# Nanobody design against a Chroococcidiopsis DUF6876 protein

The target was a DUF6876 domain-containing protein from Chroococcidiopsis.

Target sequence, possibly a single domain: MNDCQTTELTRELLAQFRGTTLFYPHPSQHFLCTEGVCYLVEKSSAQWLLDAIASYQPFLRKDPYLRHCQHWQLTVDIDRSAKLMCAKGFINAAVVEKIERTDFPLSELELYLVDGILQLSTEYCCT

Starting nanobody, numbered sequentially along the chain: EVQLVESGGGLVQAGGSLRLSCVASGITESLNSAAWYRQPPGNERDWVATIYRDRTSYADSVKGRFTVSRDNAKNTLYLQMNSLEPEDTATYYCWDLTRYIWGQGTLVTVSS

Here is the predicted structure of the unmutated complex.
């Protein structure tokens, strides 16, 4: 039972998601999620990540560019601290949130919120 | 000011059809990402269908019966509802996913 043996998320498992026609609402109703994002949340217990992204949407939607496209990055350091960031232009960030501790299983994750659809980086170039 | 206005709701017998329209006004750009939701009496809003660029997606409960489409020249979103069932009774809302703007809703009542 390989799924029982492999409970941790890997980049290889995420790479299987290349874009999909199936979308699922986030409880906040600020966006819909792709199948790949739903898989991510289920396997990594990362509902908190989506909730955090949602909490910034009333603020971020005021910016005409960020209303259409947001590039989100989560980085996790060796000491289990993390940083959630939404880019603004080349060298700036619209959001920087420091996280004291997380058990998120990857050291790095990128998500794109495009016209209200939250998607994995592997799904972005196919949509 | 951007506004979404739904129309086309009404009373219909089970097995019948309706087409809902959602006209967007005050928008200088196309509706790239839009959705239909419905709220049955006394319940929360449920997602029905989404159009995102050239892709469409549907809730399991409406697949094969409902079709979402868009006319960019008219900034109008459509929902064609066929083979209606009493469980489809709800207020239907259109939603602009980019701007997080909801319409006022249009009531659909499906009688047995």
């Amino acid at each position: 039972m390989n799924d029982c043996q492999t409970t941790e998320l890997t980049r290889e498992l995420l790479a299987q998601f290349r874009g999909t026609t199936l979308f699922y609402p986030h409880p906040s109703q600020h966006f819909l999620c792709t199948e790949g994002v739903c898989y991510l949340v289920e396997k990594s217990s990362a509902q908190w990540l989506l909730d955090a992204i949602a909490s910034y949407q009333p603020f971020l939607r005021k910016d005409p560019y960020l209303r259409h496209c947001q590039h989100w990055q989560l980085t996790v350091d060796i000491d289990r601290s993390a940083k959630l960031m939404c880019a603004k232009g080349f060298i700036n960030a619209a959001v920087v949130e420091k996280i004291e501790r997380t058990d998120f299983p990857l050291s790095e994750l990128e998500l794109y919120l495009v016209d209200g659809i939250l998607q994995l980086s592997t799904e972005y170039c196919c949509t | 000011e951007v506004q979404l206005v739904e129309s086309g709701g009404g009373l219909v017998q089970a097995g019948g059809s309706l087409r809902l329209s959602c006209v967007a006004s005050g928008i200088t750009e196309s509706l790239n990402s839009a959705a239909w939701y419905r709220q049955p009496p006394g319940n929360e809003r449920d997602w029905v269908a989404t159009i995102y660029r050239d892709r469409t997606s549907y809730a399991d409960s409406v697949k094969g019966r409902f079709t979402v489409s868009r006319d960019n020249a008219k900034n109008t979103l459509y929902l064609q509802m066929n083979s209606l069932e009493p469980e489809d009774t709800a207020t239907y809302y259109c939603w602009d996913l980019t701007r997080y703007i909801w319409g006022q809703g249009t009531l659909v009542t499906v009688s047995s």

All structures and binding outcomes here were computed rather than measured.

## 1. Y52L and R55K

The first mutant changed two CDR2 residues. Y52 had rested against the target's F23, V114 and I117 and hydrogen-bonded to Q119, while R55 only grazed target T20, T21, C126 and T127.

Introduced into this binder, the swaps were a large setback for predicted binding, and the starting design remained the parent sequence. The mutant could not be placed confidently on the target. R55K kept the charge at a marginal contact, so losing the aromatic ring at 52 was the likelier cause.

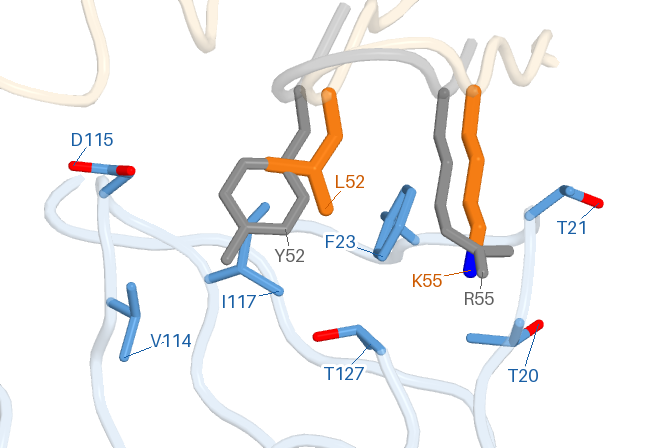
Y52L and R55K near target T21, F23, V114 and I117, with old side chains in gray, new ones in orange and target residues in blue. Each close-up shows one of several predicted models, with close polar atoms joined by dashes; the text follows the consensus of the predictions, so the two can differ.

## 2. S57I and L97Y

In CDR2, S57 had touched the target's F23 and hydrogen-bonded to its backbone. In CDR3, L97 had sat against target L32 and G116.

This mutant was a steep predicted regression from the parent sequence and was dropped. No reliable binding mode emerged. Isoleucine has no hydroxyl to offer the F23 backbone, which may have mattered, but the two swaps could not be separated.

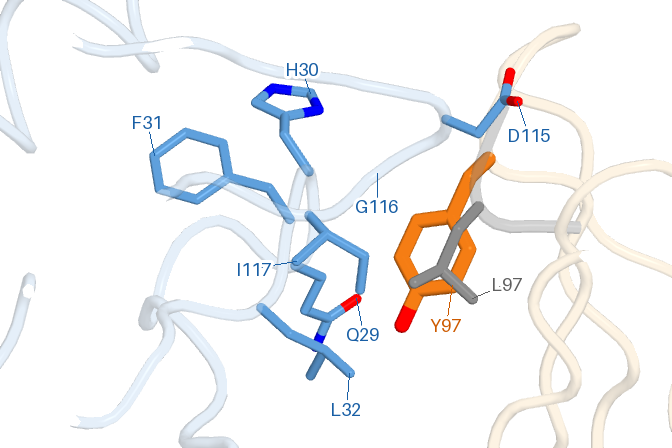
L97Y beside target H30, F31, L32 and G116.

## 3. Y52L and T98I

Y52L, again removing the ring beside target F23 and I117, was paired with a CDR3 swap. T98 had contacted the target's R67, H68 and D115, with a hydrogen bond to D115.

Relative to the parent sequence, the pair greatly weakened the modelled association and was discarded. The pose was uncertain. Besides the change at 52, an entirely nonpolar side chain at 98 probably suited its charged and polar neighbors poorly.

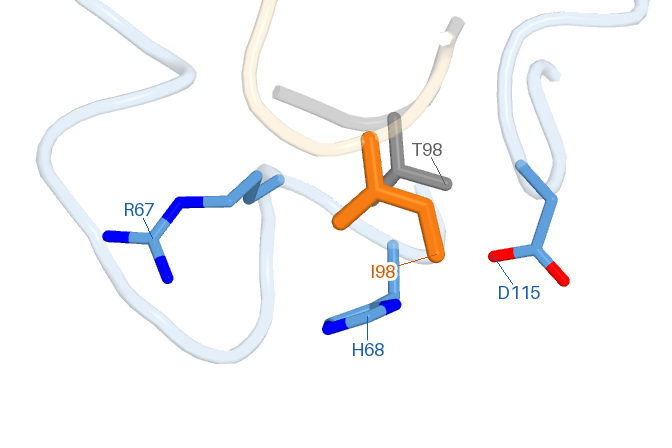
T98I with target R67, H68 and D115.

## 4. S30Y

S30, in the binder's CDR1, had made no consistent contact with the target.

S30Y was about neutral for predicted binding and was not kept. The tyrosine found no lasting partner either, so its extra surface apparently went unused.

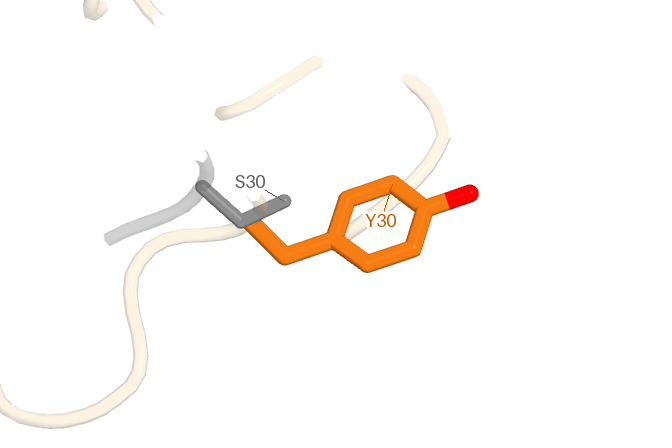
S30Y, with no target residue near enough to be drawn.

## 5. Y52K and L97Y

These swaps replaced the binder's Y52, which lay on target F23, V114 and I117, and L97, which met target L32 and G116.

The mutant fell far below the parent sequence in predicted binding and was set aside. It had no well-defined placement. A charged lysine was plausibly a poor match for the hydrophobic patch under position 52, and the effect of L97Y remained unknown.

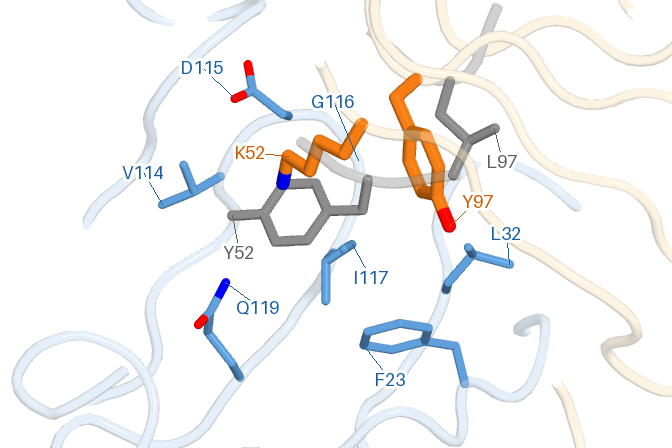
L97Y and Y52K near target F23, L32, V114, G116 and I117.

## 6. S33T and A34P

In CDR1, S33 had touched the target's D115 and hydrogen-bonded to its backbone. Neighboring A34 had no regular target contact.

Relative to the parent sequence, these swaps strengthened the predicted association, and the mutant became the new parent. T33 kept the hydrogen bond and also reached target I117, while P34 stayed off the target. Binder N32 now met target D115, and framework W47 met target L32. Threonine's extra methyl group may have filled space while proline stiffened the backbone, but neither swap was tested alone.

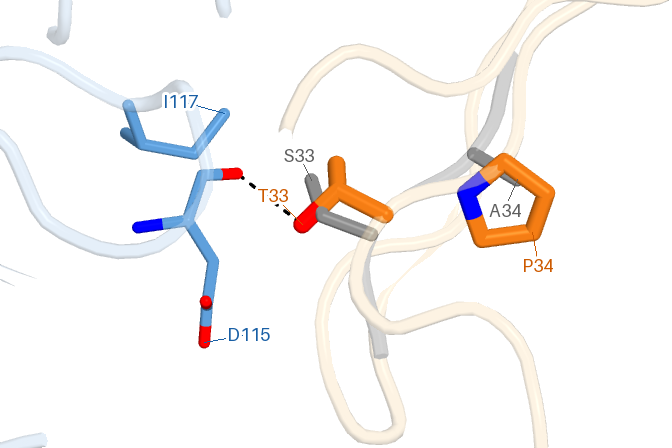
S33T and A34P near target D115 and I117.

## 7. N32I, Y52K, S57D and R99Y

Binder N32 had touched target D115, and Y52 had engaged target F23, I117 and Q119. S57 had hydrogen-bonded to the target backbone at T21 and F23, and R99 had sat near the target's similarly charged R67.

Together, the swaps were a major setback for computed binding and were rejected. No trustworthy pose was found. Two new charges near target F23 were a plausible cause, although four simultaneous changes left the blame unclear.

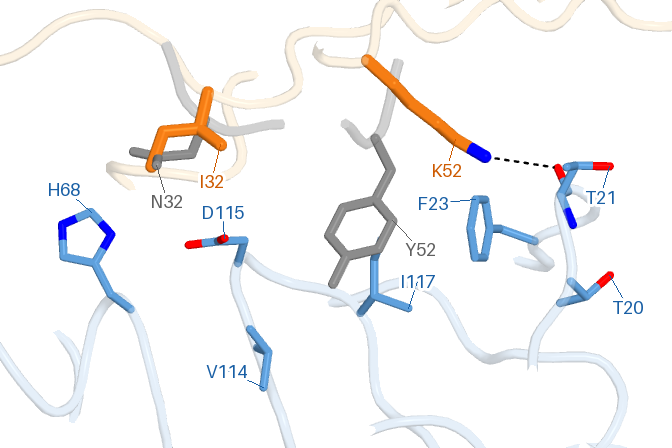
Y52K and N32I near target F23, H68, D115 and I117.

## 8. T50D and Y52F

T50, in CDR2, had lain against the target's F23 and L32. Y52 had covered target F23 and I117 and hydrogen-bonded to Q119.

The result was a large predicted regression, leaving the parent sequence unchanged. The mutant's position on the target was unresolved. Phenylalanine preserved the ring at 52, so suspicion fell mainly on the aspartate pressed against two hydrophobic residues, though the missing tyrosine hydroxyl could have contributed.

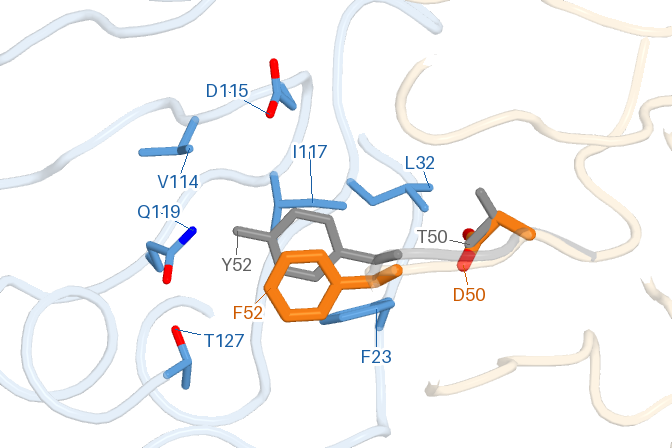
Y52F and T50D, with the mutant laid onto the earlier design's pose, near target F23, L32, I117 and Q119.

## 9. T33S, L97P, T98P and Y100L

Binder T33 had contacted target D115 and I117. In CDR3, L97 had touched target L32, T98 had met R67 and H68, and Y100 had lain against Q29, H30 and R61.

Relative to the parent sequence, this set sharply weakened the predicted association and was not carried forward. There was no dependable pose. Consecutive prolines restrict the backbone and remove its hydrogen-bond donors, so they may have distorted CDR3 and masked the effects of the other swaps.

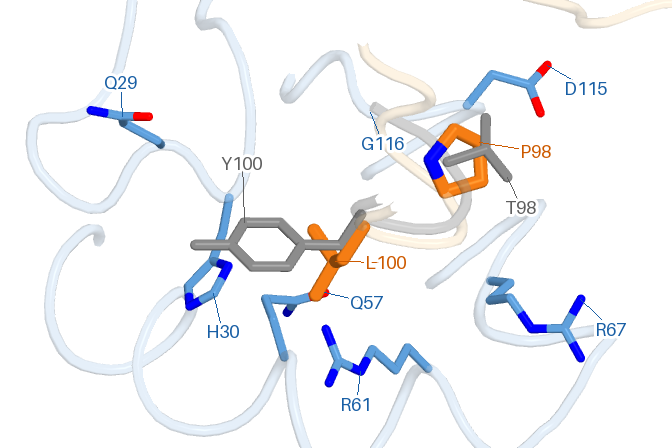
T98P and Y100L near target Q29, H30, R61 and R67.

## 10. N32D, R53I, T56S and S57N

Binder N32 had touched target D115. In CDR2, R53 had hydrogen-bonded to target T127, T56 had brushed T21, and S57 had bonded to the backbone of T21 and F23.

These swaps were a severe setback for modelled binding, and the parent sequence stood. No convincing complex formed. N32D would have put a negative charge beside target D115, and the swaps at 53 and 57 altered hydrogen-bonding residues, so several explanations were possible.

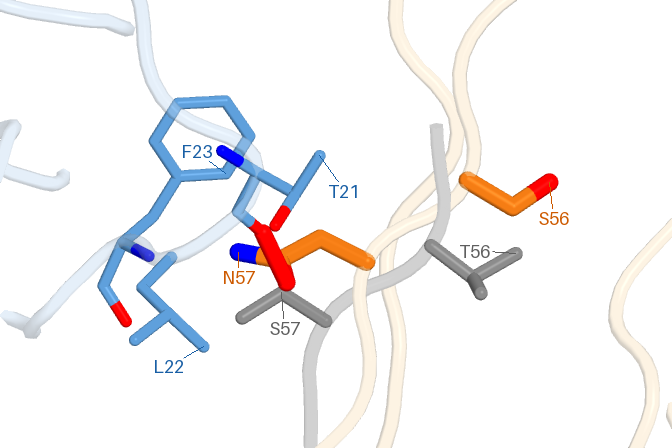
S57N and T56S beside target T21, L22 and F23.

## 11. L97G and Y100W

Both swaps were in CDR3, where L97 had contacted target L32 and Y100 had contacted target Q29, H30 and R61.

The mutant was predicted to bind far less well than the parent sequence and was dropped. W100 lay against target H30, Q57 and R61 and hydrogen-bonded to the H30 backbone, but G97 only skimmed D115 and G116. Binder N32, R45 and S57 also picked up contacts. These gains perhaps could not offset the lost packing on target L32 and the added flexibility of glycine.

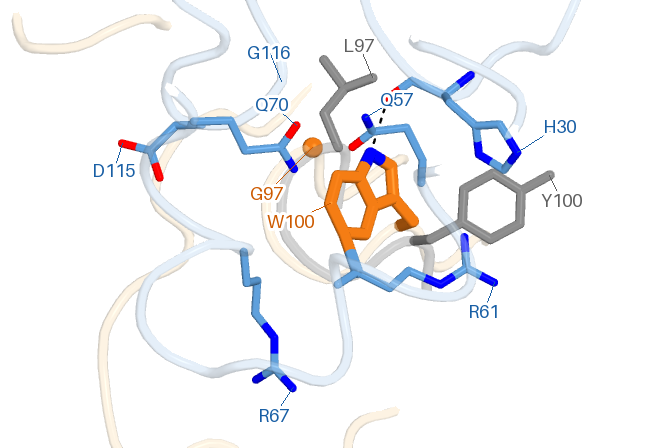
Y100W and L97G near target H30, Q57, R61, D115 and G116.

## 12. R55W, L97Y, R99T and Y100L

Binder R55 had rested on target T21, and L97 on target L32. R99 had been near the target's R67, and Y100 had touched target Q29, H30 and R61.

Relative to the parent sequence, the combination strengthened the computed association and became the new parent. Y97 spread across target H30, F31 and L32, and its backbone hydrogen-bonded to R61. L100 met target H30, Q57 and R61, W55 stayed on T21, and T99 hardly reached R67. Binder N32 gained hydrogen bonds to target H68 and D115, and W95 gained one to the Q29 backbone, while Y52 lost its bond to Q119 and R53 its bond to the T127 backbone.

A larger residue at 97 and a smaller one at 100 may have fitted well together around target H30, though no swap could be credited individually. The earlier L97Y mutants may have suffered from their accompanying swaps or from retaining Y100.

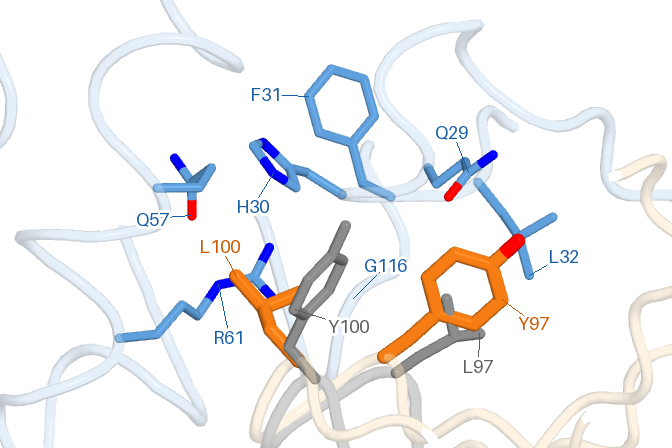
L97Y and Y100L near target H30, F31, L32, Q57 and R61.

## 13. T99R

This swap restored the original CDR3 arginine in place of T99, which had only glancing contact with the target's R67.

T99R was an improvement for predicted binding and joined the parent sequence. R99 lay against target R67 despite their like charges. Binder W55 also reached target F23, and T98 hydrogen-bonded to target D115. Arginines can stack through their flat guanidinium groups, so packing may have outweighed repulsion. The previous mutant had probably improved in spite of R99T.

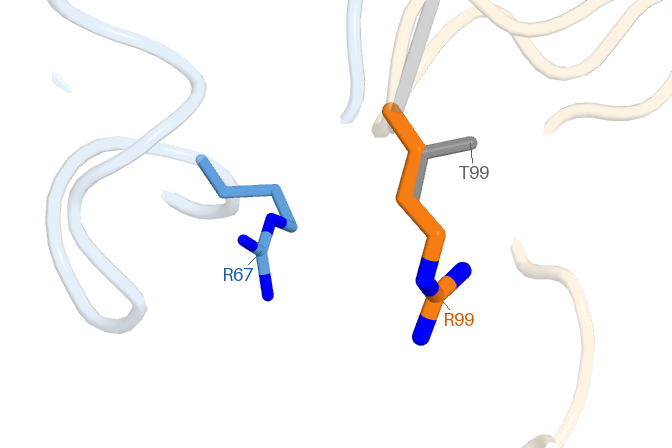
T99R beside target R67.

## 14. S57M

Binder S57 had touched the target's F23 and hydrogen-bonded to its backbone.

S57M was a predicted regression from the parent sequence and was not adopted. M57 still touched target F23, but the hydrogen bond was gone. Binder T33, W47 and T98 also lost contacts with target I117, L32 and D115, respectively. The small serine probably anchored CDR2 in a way that a longer, nonpolar side chain could not.

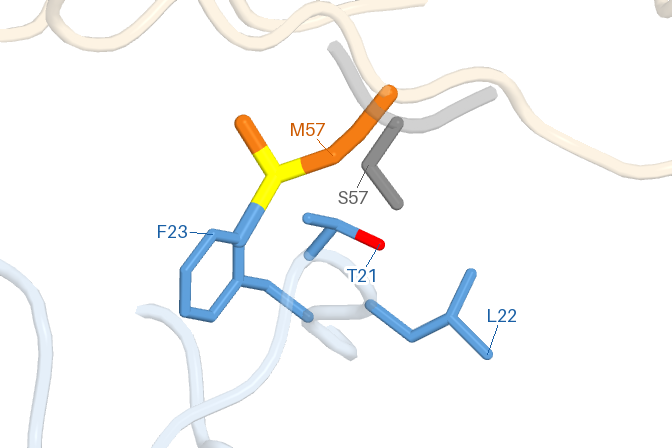
S57M beside target T21, L22 and F23.

## 15. E29S

E29, in CDR1, had hydrogen-bonded to the target's H68.

Relative to the parent sequence, E29S left the predicted association essentially unaltered, and E29 was retained. S29 made no persistent target contact. The lost bond evidently contributed little, perhaps because binder N32 and T98 also engaged H68 in the parent.

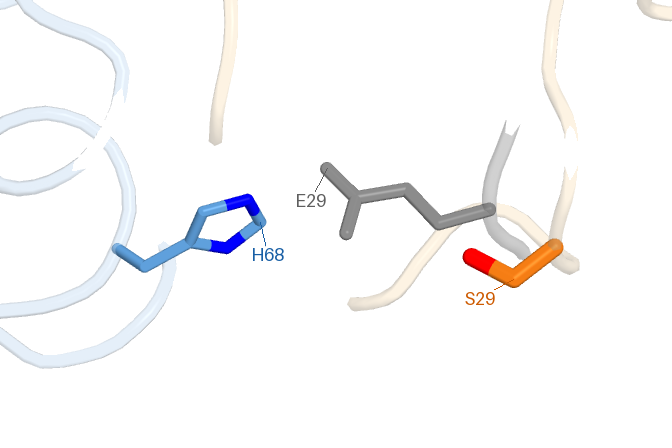
E29S near target H68.

## 16. L100D

In CDR3, L100 had nestled against the target's H30 and its helix residues Q57 and R61.

L100D was a large setback for predicted binding and was rejected. D100 formed a salt bridge with target R61 but no longer packed against H30 or Q57. Binder W95 lost its hold on target Q29, and T98 lost R67, although Y97 gained G116 and T98 packed against D115. The charge pair apparently could not replace leucine's nonpolar packing.

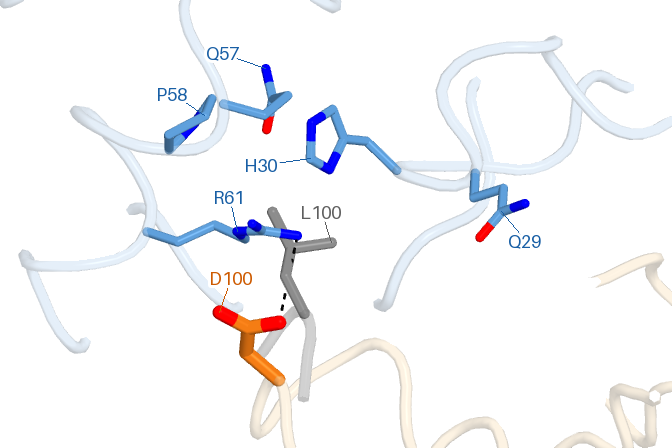
L100D near target H30, Q57 and R61.

## The final design and what the target favored

The best design was mutant 13, which differed from the start by S33T, A34P, R55W, L97Y and Y100L. It was predicted to bind far better than the starting nanobody, with a confidently modelled interface.

Final sequence: EVQLVESGGGLVQAGGSLRLSCVASGITESLNTPAWYRQPPGNERDWVATIYRDWTSYADSVKGRFTVSRDNAKNTLYLQMNSLEPEDTATYYCWDYTRLIWGQGTLVTVSS

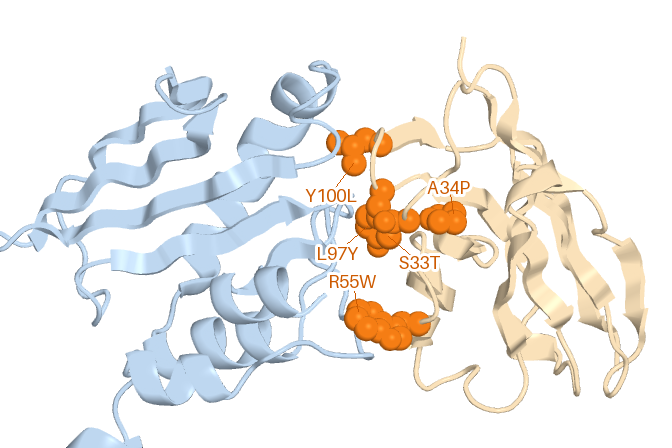
The whole final complex, with the target in pale blue, the binder in pale orange and side chains that differ from the start as orange spheres.

The predictions favored aromatic and other nonpolar packing on the target's T21 to L32 stretch. Binder Y52 and W55 shared target F23, W47 and T50 met L32, and Y97 spanned H30 to L32. Binder Y37, W95 and W102 gathered at target Q29. Every mutant lacking Y52 fared far worse, although each carried other swaps too.

Polar anchors complemented this packing. The models favored serine at binder position 57 for the target's F23 backbone, and the best design used N32, T33 and T98 to hydrogen-bond with target D115. In CDR3, arginine was preferred to threonine at 99, and leucine to aspartate at 100, both contrary to simple charge matching. Swaps at binder positions 29 and 30 made little difference.

The clearest swaps to avoid, according to the predictions, were aspartate at 100 and methionine at 57. Evidence from combined swaps also argued, less firmly, against charges at 50 or 52, glycine or proline at 97, and isoleucine or proline at 98.